Q: The target is ketohydroxyglutarate aldolase from Pseudonocardia: MSTTGRLLVSVADGHVADDVARACAAAGLQVEKVLTGVGVVVGTCDDPDALRGVTGVAAVEPDREVHLDRDQPGPA

The starting antibody Fv is: VH: QVQLVQSGAEVKKPGASVKVSCKAFGYTFTIGVIHWVRQAPGQGLEWVGWIHPYTGRTNYAQKFQGRVTMTRDTSISTAYMELSRLRSDDTAVYYCARHHLTENGVDIWGQGTMVTVSS VL: DIQMTQSPSSVSASVGDRVTIACRASESVEDELNWYQQRPGKAPQLLIYAASNLQSGVPSRFSGSGSGTDFTLTINSLQPEDFATYYCQQLEYPPHTFGGGTKLEIK

Backbone model:
Amino acid sequence: MSTTGRLLVSVADGHVADDVARACAAAGLQVEKVLTGVGVVVGTCDDPDALRGVTGVAAVEPDREVHLDRDQPGPA
Amino acid sequence: QVQLVQSGAEVKKPGASVKVSCKAFGYTFTIGVIHWVRQAPGQGLEWVGWIHPYTGRTNYAQKFQGRVTMTRDTSISTAYMELSRLRSDDTAVYYCARHHLTENGVDIWGQGTMVTVSS
Amino acid sequence: DIQMTQSPSSVSASVGDRVTIACRASESVEDELNWYQQRPGKAPQLLIYAASNLQSGVPSRFSGSGSGTDFTLTINSLQPEDFATYYCQQLEYPPHTFGGGTKLEIK
């Protein structure tokens, strides 16, 4: 199955989800769904790192288990 | 088993703040959006806002803008909602709920936290 | 803000009846419409998501239909446990407003 890694692409503040989805599609995302209300684009991509450079992308994360500790703020 | 467990009931005076916690069990906390919804006694459901646990990004209903802050601590799979400058019409049950992004349903709800604001 | 108007505000029906509940959005929400059941003293429970998708574990007597601005929740063959309040919610645009609710009373 070609959907080996479904991704959740978070849309940055001040950007329109449909525009970001279009830009991500140009960068190789196969868009499955645009969740405008929560600012998320769902899809698959062979090269997720290409999406991180797209204007308006705040984050790219797997639809599954993710690394929980990597970008956490340090203890206060 | 997938569930959201909220902190216990609170009684506050007008002008105070309250912080409600919502701990996730049985799923990867960072891949769903957490909505906060309240319900005043005898009234309908009112959307407060959402938080993306991975990025920390939020969206609040305009009515709460400036009084609500939503945060999370991914190391303990917990979301928080803090509401400040409380007034009597903030008396409500406050729910957290998970938005499952790929199924697109708000499918898991916490048990609710009663916040009572009385003079 | 998108206003969600539910009708009727309450309905009385008998066990075995078919009940329909309507939800109208003030502007198109496409298919981004959920239905919830709330029993007294309990959290809401998802029945239908994305207008017509039955949530896992929900009896097949529940169904949803519609798109755009007009949506319907249908309960076929009403059961005693269906006594509850029903809400719609749009998820297309923040704020993610709810309808005012429909209280279903069993005759």

A: All structures here are predicted, and the binding outcomes are computed from them rather than measured.

Q: Numbering each chain sequentially, what comes of light E to D at position 92 with light H to Y at position 96?

A: Both original residues hydrogen-bond to the backbone of target G37. Computed binding goes down, so the start remains the reference. Light Y96 still rests against G37, but both bonds vanish, which may explain the drop. Neither replacement can be blamed alone.

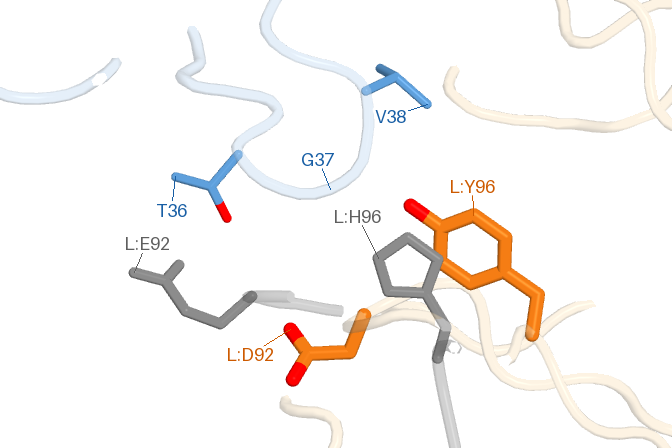
Light E to D at position 92 and H to Y at position 96, with old side chains gray, new ones orange, and target T36, G37 and V38 blue. Throughout, dashed lines are the polar contacts of just the one model drawn; the text follows the consensus of the predictions, so the two can differ.

Q: And heavy H to N at position 52?

A: The histidine hydrogen-bonds to the backbone of target V38. This variant is a better predicted binder and becomes the reference. Asparagine bonds to target S10 instead, and contacts appear elsewhere, including heavy I31 against target L8. The smaller polar group may let the heavy chain settle more favorably.

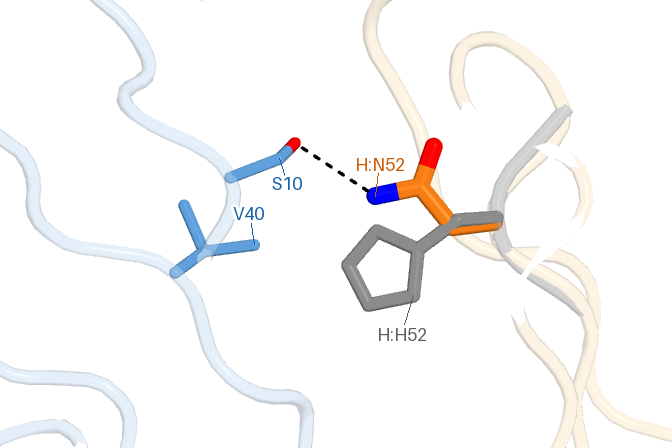
Heavy H to N at position 52 near target S10 and V40, with the old binder overlaid on the new pose.

Q: What about heavy Y to F at position 54?

A: Tyrosine lies against target A59 and E61. Computed binding is about level, and the reference stays. Phenylalanine meets the same residues, suggesting the hydroxyl adds little.

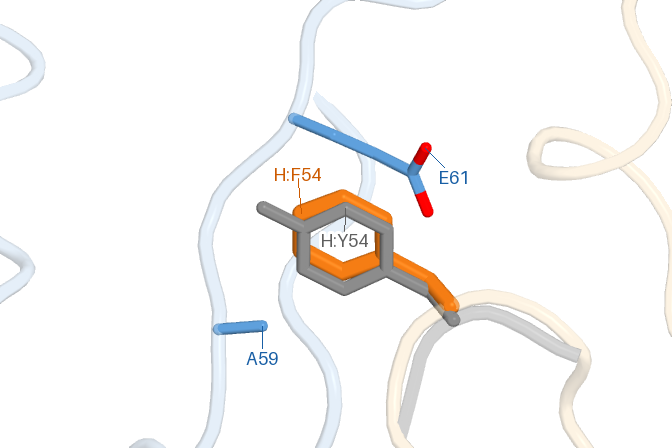
Heavy Y to F at position 54 beside target A59 and E61.

Q: How does light D to S at position 31 fare?

A: Aspartate only grazes target K33. The result is a poorer predicted binder and is set aside. Serine makes no lasting contact, and neighboring light E32 loses its salt bridge to K33. The extra negative charge probably helps hold that lysine.

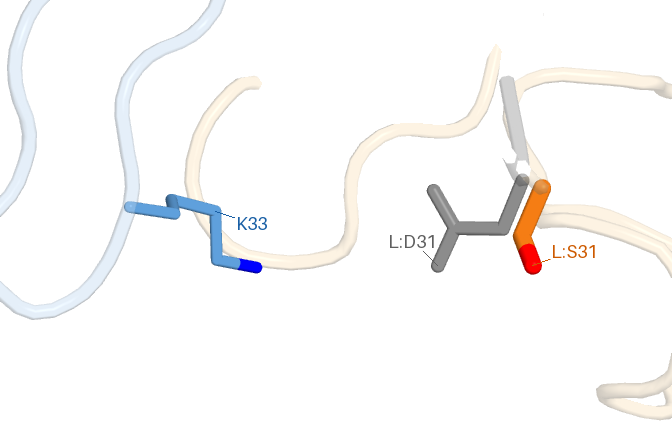
Light D to S at position 31 near target K33.

Q: What of light E to H at position 92 with light P to Y at position 94?

A: The glutamate's backbone bonds to target G37, which the proline also touches. Predicted binding hardly moves, so neither is kept. Light H92 bonds to target T36, and light Y94 to the backbone of T36 and G37. Several heavy-chain contacts disappear, perhaps offsetting these gains.

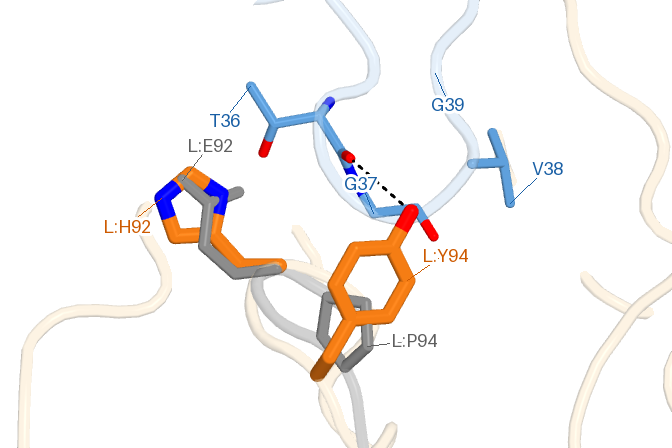
Light E to H at position 92 and P to Y at position 94 along target T36 through G39.

Q: And heavy T to I at position 30 with heavy I to V at position 31?

A: Heavy T30 hydrogen-bonds to target E61, while heavy I31 touches target L8. By the model, the pair is less likely to bind, and it is dropped. Heavy V31 contacts both target residues, but heavy I30 only skims target E61 and R64. Losing the hydroxyl's bond is a plausible cause, though this step does not isolate it.

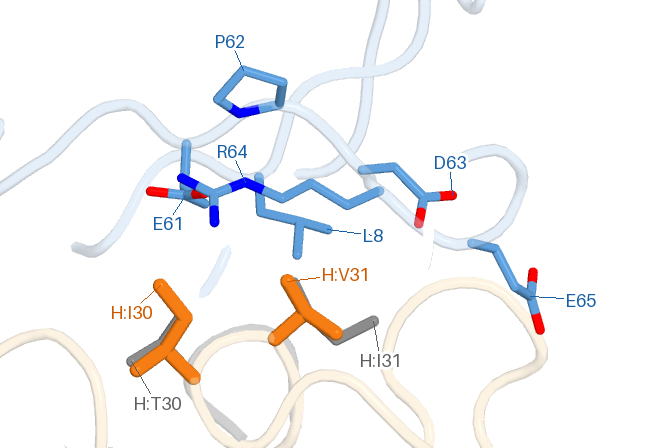
Heavy T to I at position 30 and I to V at position 31 near target L8, E61 and R64.

Q: What does heavy N to F at position 104 do?

A: Asparagine sits against target L35. Computed binding falls, leaving the reference as it is. Phenylalanine contacts target K33 instead, so the ring may be too bulky for the original spot.

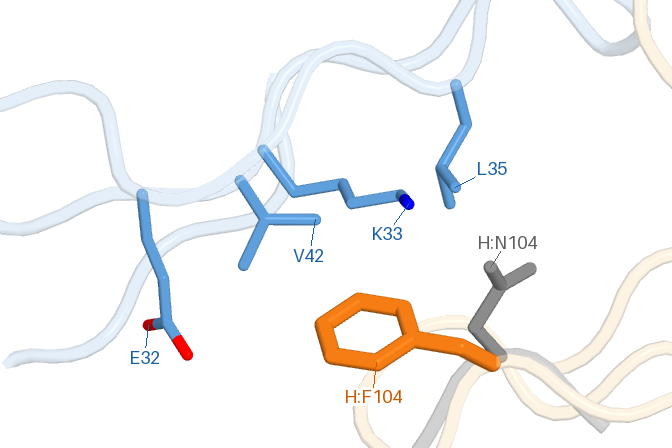
Heavy N to F at position 104 near target K33 and L35.

Q: How about heavy I to T at position 31?

A: Isoleucine leans on target L8. Computed binding goes up, and this replacement joins the reference. Threonine keeps that contact without adding any, so the contacts do not explain the gain. A smaller, polar side chain may suit the charged target residues nearby.

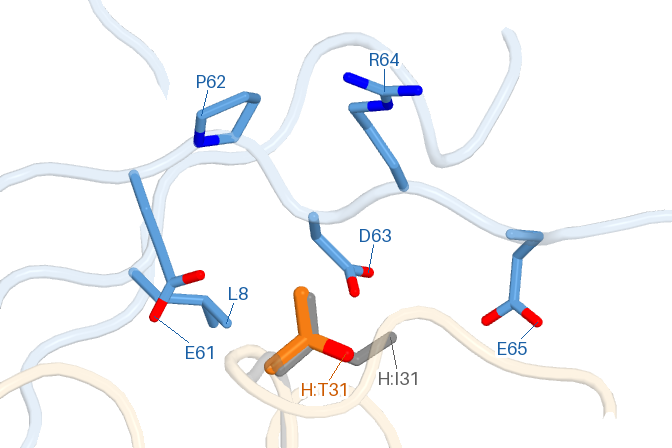
Heavy I to T at position 31 beside target L8 and E61 through E65.

Q: And heavy H to Y at position 100?

A: Histidine hydrogen-bonds to target E65. This step gives a poorer predicted binder, so histidine stays. Tyrosine finds no stable partner on the target, and the missing bond is the likely cost.

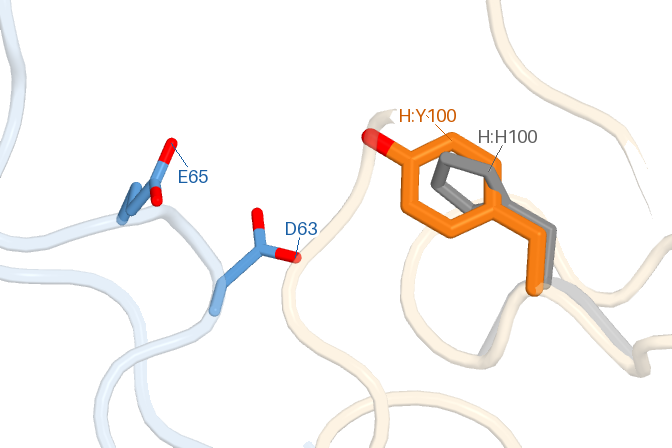
Heavy H to Y at position 100 near target D63 and E65.

Q: What follows from heavy R to Y at position 57?

A: Arginine forms a salt bridge with target D13 and bonds to the backbone of target V11. The model rates the variant about as likely to bind, and the reference holds. Tyrosine lies against target A12 and A58, where nonpolar contact may make up for the lost polar bonds.

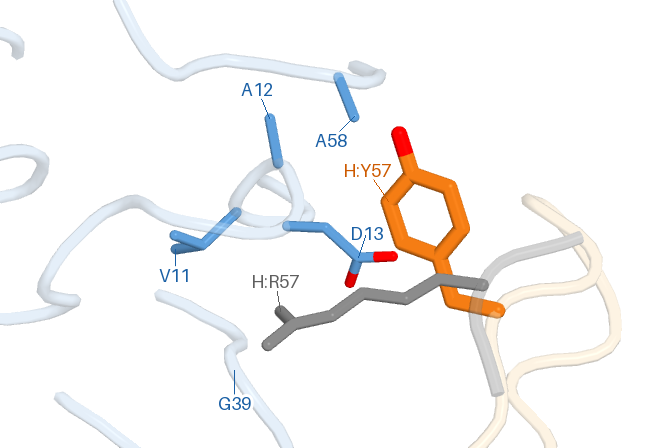
Heavy R to Y at position 57 among target V11, A12, D13 and A58.

Q: What about heavy Y to V at position 27?

A: This tyrosine has no consistent contact with the target. Computed binding drops sharply, and the replacement is discarded. Valine just brushes target V66, while heavy R57 loses its bond to target V11 and its close packing with target D13. The ring may support the first heavy loop's shape, and through it the wider fit.

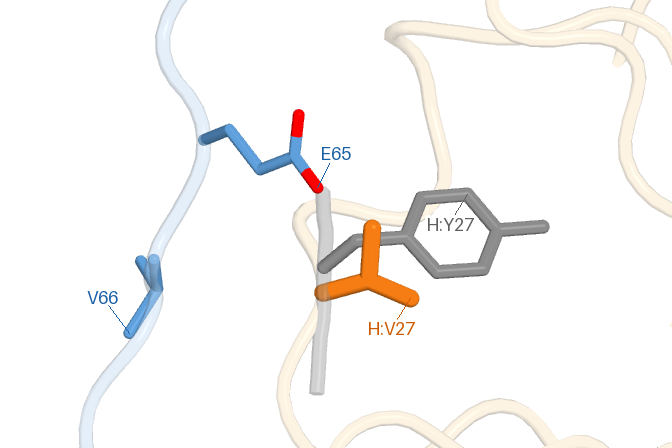
Heavy Y to V at position 27 near target E65 and V66.

Q: And heavy Y to L at position 54 with light E to R at position 92?

A: The tyrosine covers target A59 and E61, and the glutamate bonds backbone to backbone with target G37. Together the replacements make a better predicted binder, the new reference. Leucine and arginine preserve those contacts, and arginine adds a hydrogen bond to target T36. That bond may help, but the credit belongs to the pair.

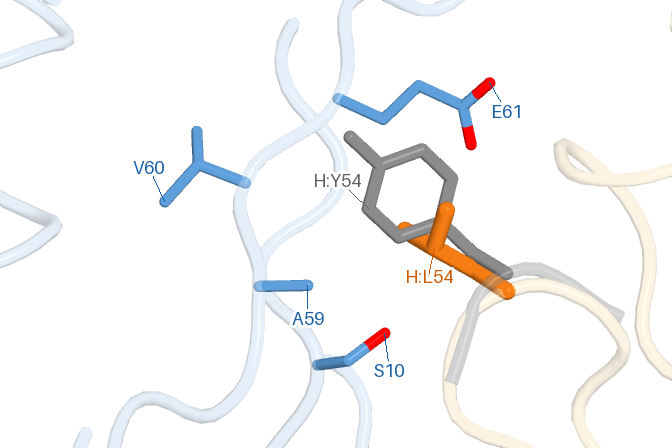
Heavy Y to L at position 54 beside target A59 and E61.

Q: How does heavy T to R at position 30 fare with light Y to N at position 93?

A: Threonine bonds to target E61, and tyrosine rests on target T36. Computed binding is essentially unchanged, so neither carries forward. Heavy R30 forms a salt bridge with E61, while light N93 only grazes target T36 and G37. A gain and a loss may cancel.

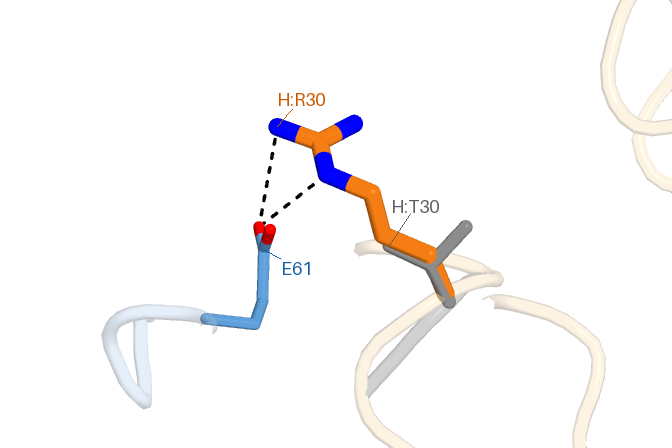
Heavy T to R at position 30 beside target E61.

Q: What of heavy R to Q at position 57 with light N to S at position 53?

A: Arginine engages target V11 and D13, while asparagine has no persistent target contact. Predicted binding stays similar, and the reference stands. Glutamine hydrogen-bonds to both target residues, and serine remains unengaged. The salt bridge again appears dispensable.

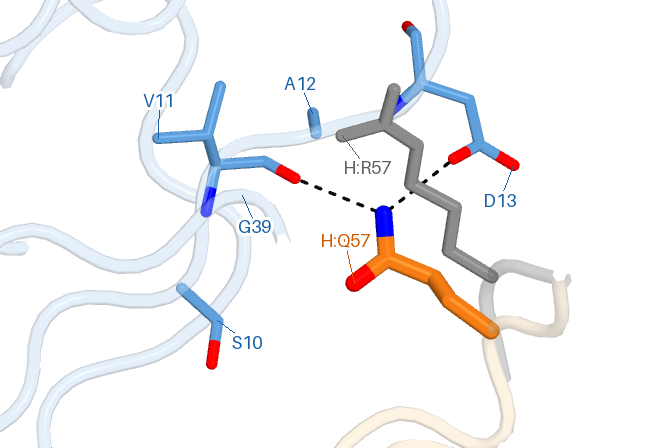
Heavy R to Q at position 57 near target V11, A12 and D13.

Q: And light H to Q at position 96?

A: Histidine presses against target G37 and bonds to its backbone. The variant is a comparable predicted binder and is not adopted. Glutamine keeps the hydrogen bond, which may matter more than the ring.

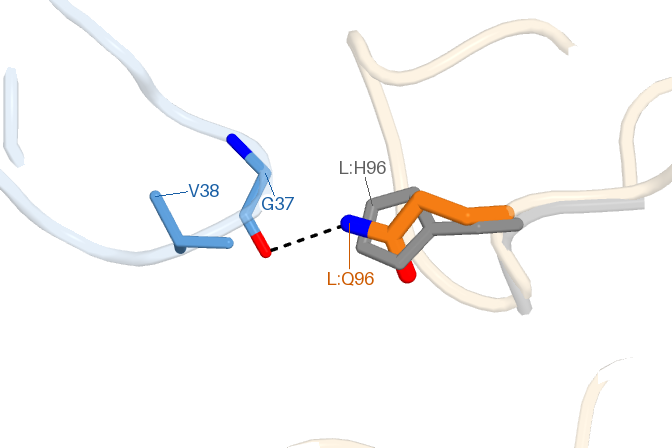
Light H to Q at position 96 beside target G37 and V38.

Q: Which variant ranks highest overall?

A: The one carrying heavy T31, N52 and L54 with light R92 is a far better predicted binder than the start, with a confidently modelled interface: VH: QVQLVQSGAEVKKPGASVKVSCKAFGYTFTTGVIHWVRQAPGQGLEWVGWINPLTGRTNYAQKFQGRVTMTRDTSISTAYMELSRLRSDDTAVYYCARHHLTENGVDIWGQGTMVTVSS VL: DIQMTQSPSSVSASVGDRVTIACRASESVEDELNWYQQRPGKAPQLLIYAASNLQSGVPSRFSGSGSGTDFTLTINSLQPEDFATYYCQQLRYPPHTFGGGTKLEIK

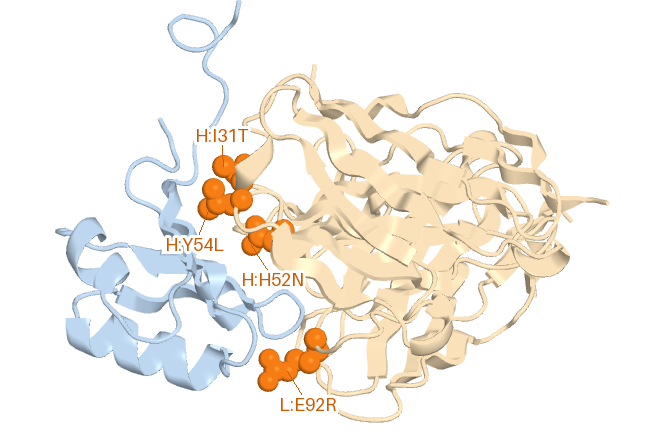
The whole final complex, with the target pale blue, the binder pale orange, and side chains that differ from the start as orange spheres.

Q: What does this target want from a binder?

A: The predictions favor hydrogen bonds to the backbone of target G37 from heavy W50 and light positions 92 and 96, alongside nonpolar contact from heavy V33 on target V38 and heavy L101 on target L8, L35 and V40. They prefer small polar residues at heavy 31 and 52, and leucine at heavy 54 paired with arginine at light 92. Heavy 30 and 100 seem to need polar partners for target E61 and E65, and light 31 an acid near target K33. Heavy 57 accepts arginine, glutamine or tyrosine.

The predictions discourage giving up the G37 bonds, placing tyrosine at heavy 100 or phenylalanine at heavy 104, and above all shrinking heavy Y27 to valine.